A site that joins an exposed β-strand edge to a largely nonpolar helical face poses a double chemical problem: backbone groups need hydrogen-bond partners, and greasy side chains need shelter from water. The target here, a Roadblock/LAMTOR2 domain-containing protein from a Planctomycetota bacterium, offered such a site.

Target sequence: MIDILQALNQAPGIKGSMIVTEDGLVVQEDLGPTLDKETVSALSANIIMTTKRMISKLGWKTFKRYILSAAYGRIVLHDLNGPFLVVVTDMNIKVDQILIEIASAAKKFQKKKQISG

Starting minibinder, 69 residues: ESAYARFVKKYPKVFVELPRDDPGEGDKADLLLVFDLRTNRAEVIGESTPERPLSREDFEEIYQRYLNQ

The binder's first strand paired with target I67 and S69, its first helix lay against target T39 and L43, and its second strand covered target I47, T50 and M54. All structures and outcomes were computed, not measured. Each candidate was made from, and compared with, the incumbent, the best design so far, and replaced it only by ranking better.

## Candidate 1

A3L, F15Q and F35I left predicted affinity about unchanged. Binder I35 covered target I47 and T50 as phenylalanine had, and L3 settled against target D36. Binder Q15 kept the backbone hydrogen bond to target S69, which needs no particular side chain.

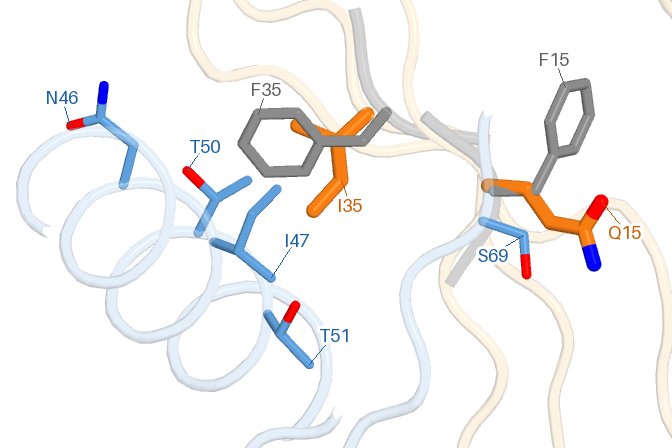
F35I and F15Q near target I47, T50 and S69, with old side chains gray, new ones orange and target residues blue. Dashes in these pictures mark polar contacts in a single prediction; a bond that most other predictions lack is treated as absent in the text.

## Candidate 2

Y4T ranked worse. The binder's tyrosine had lain across target T39, A42 and L43 and hydrogen-bonded to N46. Threonine made only a backbone hydrogen bond to target T39; despite its hydroxyl, it was probably too short to span this helical surface.

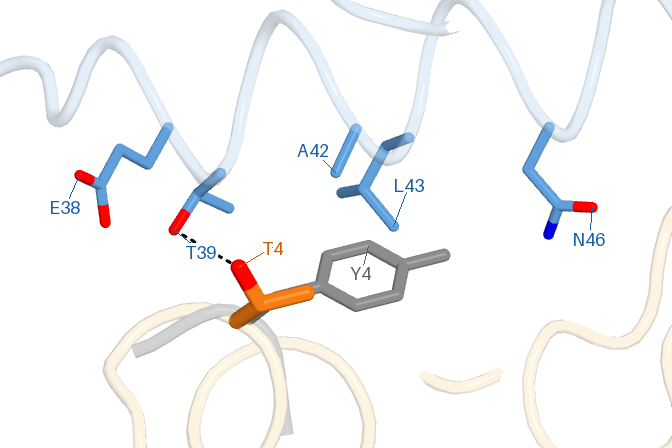
Y4T beside target T39, A42, L43 and N46.

## Candidate 3

With F7L and A42M, the ranking held about level. Binder M42 reached beyond target M54 to T50 and T51. However, binder L7 left target T39 and L43, and binder Y4 left target A42, L43 and N46 for V40 and Y72. Gains and losses may have cancelled.

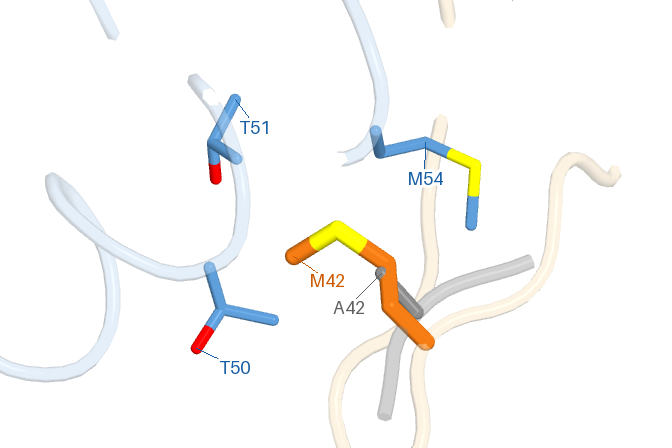
Binder A42M with target T50, T51 and M54.

## Candidate 4

F7I with V8L was expected to be a weaker binder. Binder I7 retained only target Y72, while L8 made no lasting contact. Leucine at position 7 had lost the same contacts without a net penalty, so these losses alone did not explain the decline.

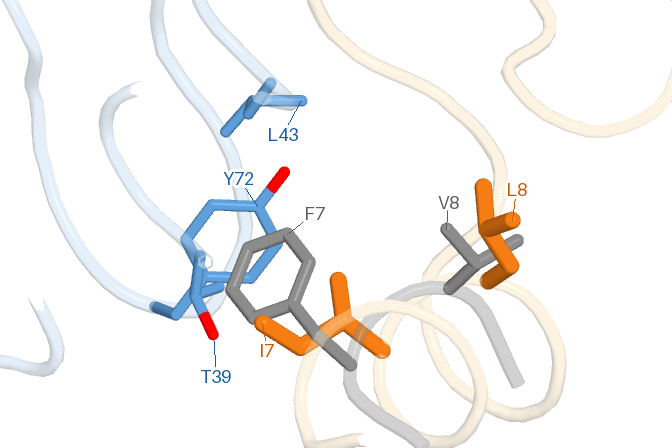
F7I and V8L with target T39, L43 and Y72.

## Candidate 5

Predicted affinity fell with Y4L, G26E and E47Y. Binder L4 merely grazed target T39 and A42 and could not hydrogen-bond to N46. Binder E26 stayed peripheral, and Y47 kept contact with target W60. Given candidate 2, losing Y4 was the likeliest cause.

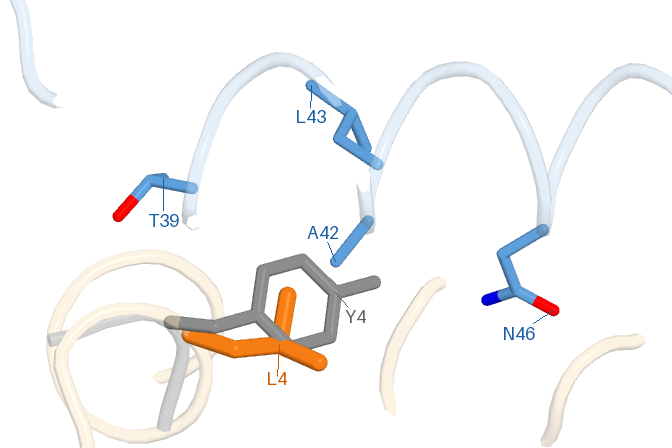
Y4L alongside target T39, A42, L43 and N46.

## Candidate 6

Predicted affinity rose with P19L and A29R, and both entered the incumbent. Proline has no backbone NH to donate; leucine added a backbone hydrogen bond with target R65, extending the strand pairing, and also reached target L99. Binder R29 came to rest on target W60 as binder E47 left it. Either mutation could have supplied the gain.

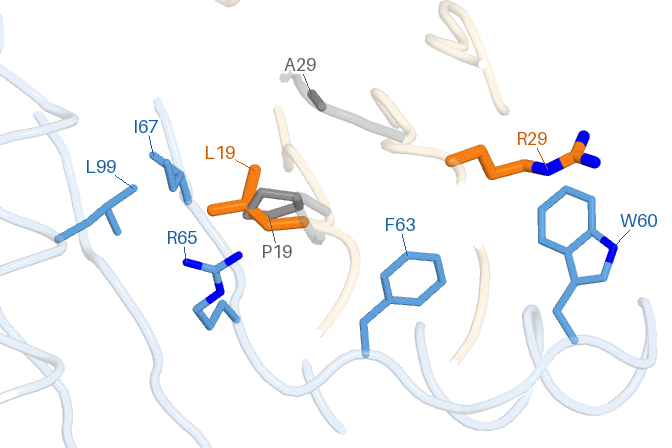
P19L and A29R with target W60, R65, I67 and L99.

## Candidate 7

L18K and L31F made binding less likely, by the model. Binder L18 had nestled among target T51, I55, F63 and Y66, of which lysine kept only Y66. A charge probably suited this mostly nonpolar pocket poorly, though binder F31 also traded target F63 for I55.

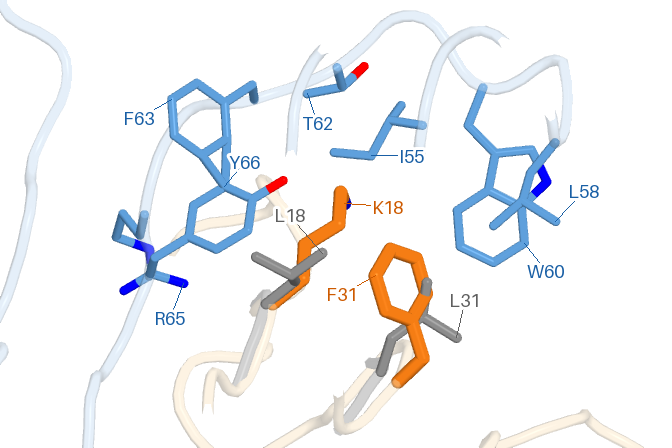
L18K and L31F among target I55, W60, F63 and Y66.

## Candidate 8

L33M ranked about the same. On the binder's second strand, methionine kept target M54 and added T51. Either flexible nonpolar side chain apparently served, and the extra contact brought no evident benefit.

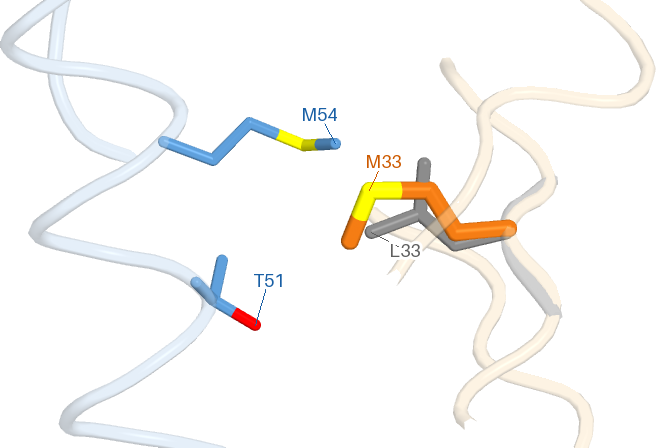
L33M beside target T51 and M54.

## Candidate 9

F15K with D58E ranked better and became the incumbent. Binder K15 kept the backbone bond to target S69 and now also leaned against that residue, while E58 had no stable target partner. Lysine may suit a partly exposed strand position better than phenylalanine, but neither mutation was tested alone.

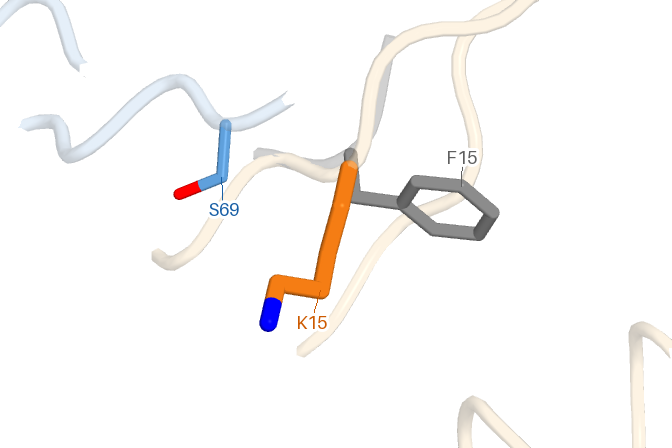
F15K next to target S69.

## Candidate 10

L19F, L37M and R56H sent predicted affinity sharply down. Binder F19 preserved strand pairing but lost target L99, and H56 gave up arginine's salt bridge to target D96, histidine being shorter and mostly neutral. Binder M37 still met target L43, making the other two mutations likelier causes.

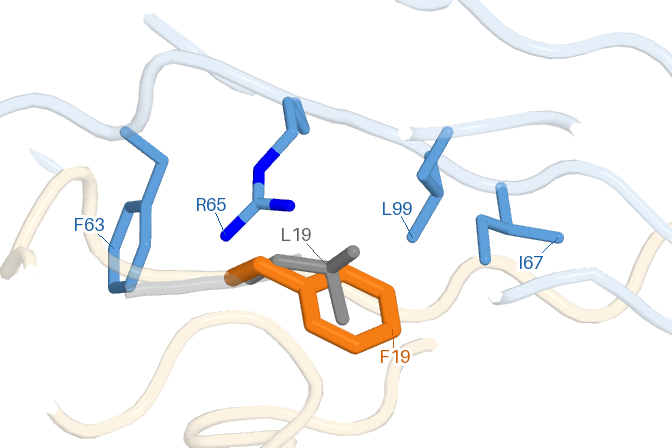
L19F with target R65, I67 and L99.

## Candidate 11

The design carrying E17D and L18V was expected to be a much weaker binder. Binder D17 still paired with target I67, but V18 no longer reached target T51 and I55. The following binder loop also lost hydrogen bonds to target K64 and R65. An underfilled pocket may have unsettled this stretch.

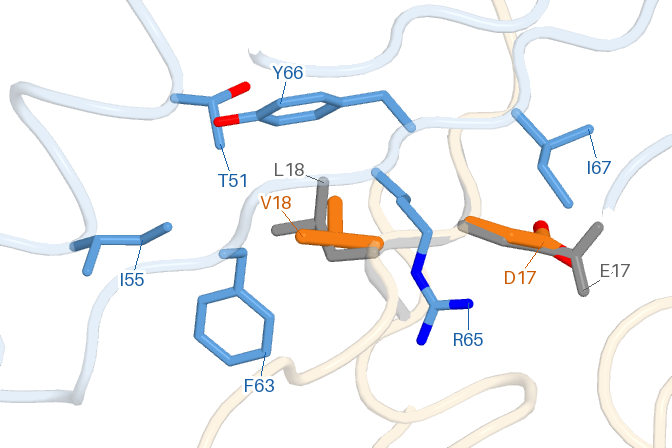
L18V and E17D near target T51, I55, F63, Y66 and I67.

## Candidate 12

D21A and F35A ranked far worse. Binder F35 had covered target N46, I47 and T50, whereas alanine only brushed I47. Binder A21 lost aspartate's hydrogen bond to the target K64 backbone, although it gained a backbone bond to R65. Both truncations plausibly hurt.

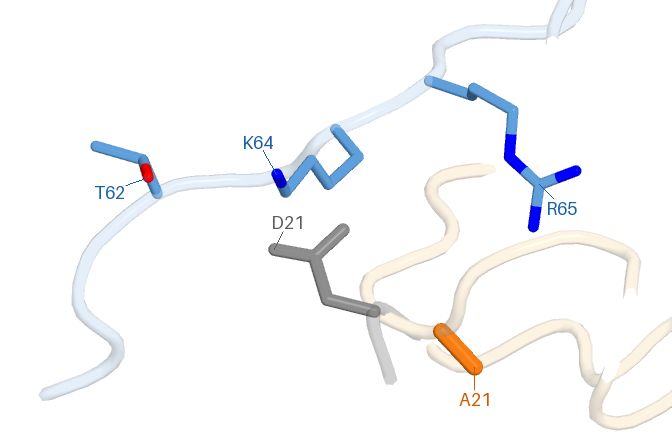
D21A by target T62, K64 and R65.

## Candidate 13

By the model, Y4V and K15H made binding far less likely. Binder H15 preserved lysine's contacts with target S69, but V4 held only target T39, abandoning A42, L43 and N46. This echoed earlier replacements of Y4, though histidine may have added to the cost.

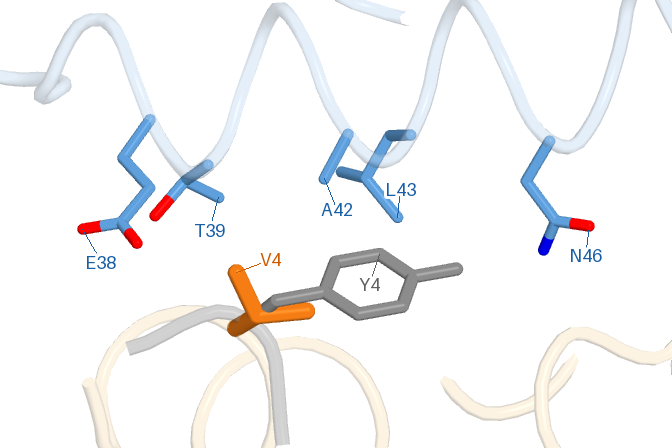
Y4V with target T39, A42, L43 and N46.

## Candidate 14

L19I, R29Y and F59K lowered predicted affinity. Binder I19, branched nearer the backbone than leucine, missed target L99. Binder Y29 met target F63 instead of W60, and K59 stayed off the interface. Loop hydrogen bonds to target K64 and R65 also disappeared, leaving several possible causes.

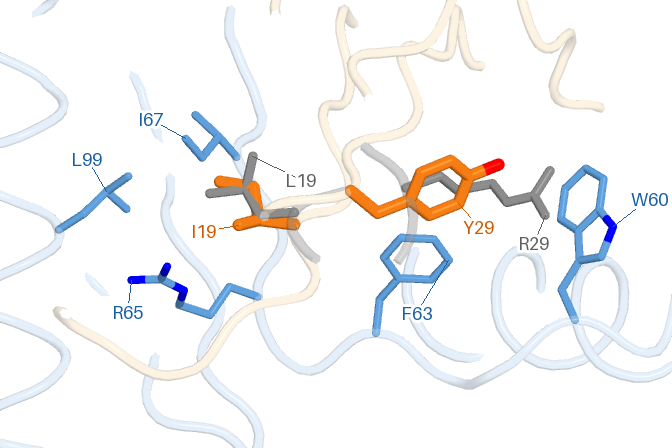
L19I and R29Y near target W60, F63 and L99.

## Candidate 15

A3G, F7Y and A42Y gave a design expected to be a stronger binder, which became the incumbent. Binder Y7 kept the ring's contacts with target T39, L43 and Y72 and added a hydrogen bond to the target A71 backbone. Binder G3 remained marginal, and Y42 still touched target M54. The new hydroxyl at position 7 was an attractive explanation, but was never isolated.

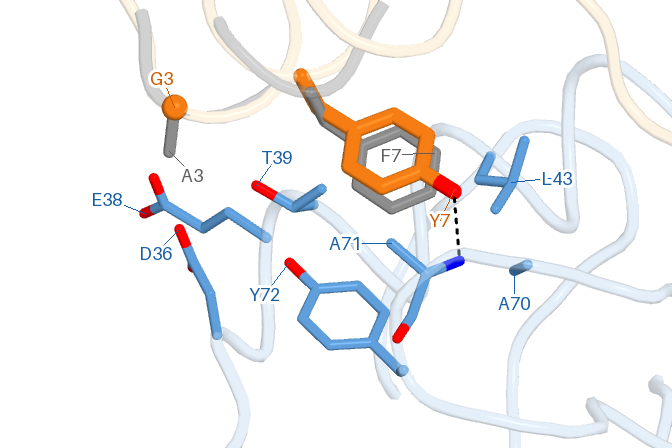
F7Y and A3G with target T39, L43, A71 and Y72.

## Candidate 16

With L18S, L19A and R56P, predicted affinity fell steeply. The binder shifted: S18 now paired with target I67, and A19 faced target F63 and Y66, previously the partners of binder L18. Binder P56 lost target V95. Removing both leucines may have let the strand slip out of register.

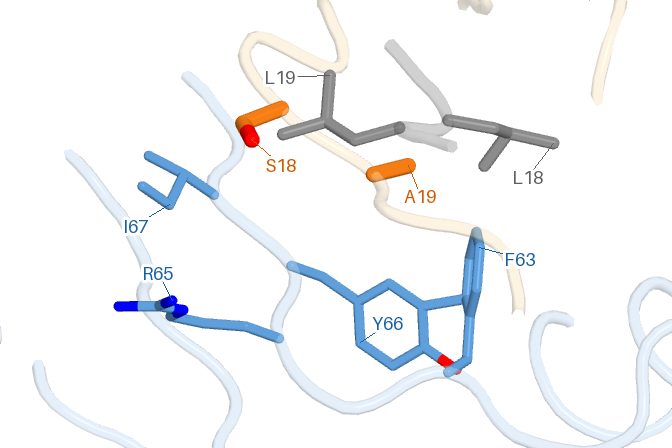
L18S and L19A near target F63, Y66 and I67, with the old binder overlaid on the new pose.

## Candidate 17

K15F together with L19E ranked far worse. Binder E19 gained a salt bridge to target R65 but surrendered I67 and L99, suggesting that a charge pair could not replace nonpolar burial. Binder F15 kept only its backbone bond, and binder E17 lost its salt bridge to target R74, so the cause remained uncertain.

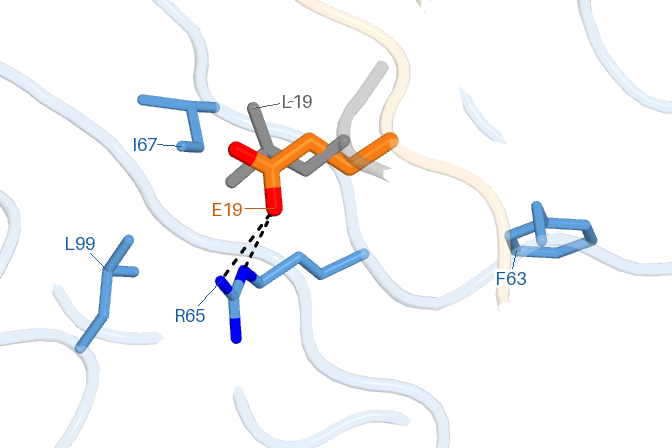
L19E beside target R65, I67 and L99.

## Candidate 18

D36N raised predicted affinity and was carried forward. Neither side chain at this position on the binder's second strand made a lasting target contact, so the contacts did not explain the gain. Removing a negative charge may have acted indirectly.

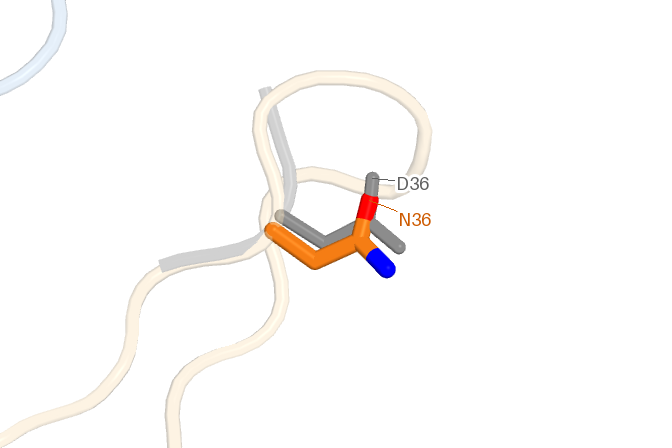
Binder D36N, with no target residue near enough to be drawn.

## What the target wants

Candidate 18 was the best overall, ranking far better than the start, with a confidently predicted interface. It carried A3G, F7Y, F15K, P19L, A29R, D36N, A42Y and D58E.

Final sequence: ESGYARYVKKYPKVKVELLRDDPGEGDKRDLLLVFNLRTNRYEVIGESTPERPLSREEFEEIYQRYLNQ

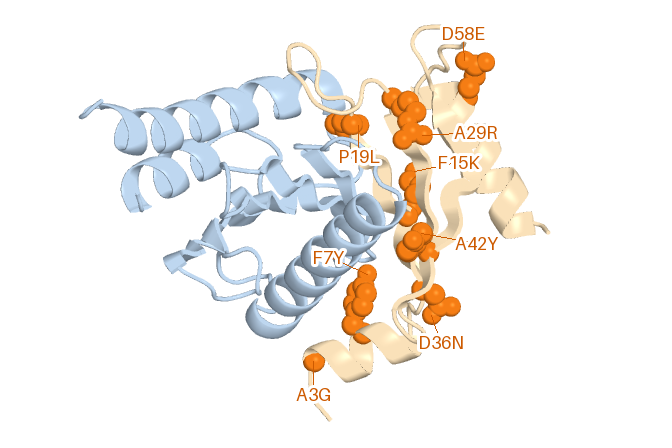
The final complex, target pale blue and binder pale orange, with side chains changed from the start as orange spheres.

The predictions favored a binder strand whose positions 15, 17 and 19 paired with the backbone of target S69, I67 and R65. Leucine was preferred at binder 18, against target T51, F63 and Y66, and at binder 19, where it alone among the residues tried reached target L99. On the binder's first helix, they favored tyrosines at 4 and 7, combining broad rings with hydrogen bonds to target N46 and A71.

Sizeable nonpolar side chains at binder 33 and 35 covered target M54, I47 and T50, with some freedom of shape. At the rim, the best model placed binder R29 on target W60 and paired binder E17 and R56 with target R74 and D96. The predictions disfavored replacing binder Y4, shrinking or charging either leucine at 18 and 19, cutting back D21 and F35 together, and removing R56, although only the first of these lessons rested on a mutation tested alone.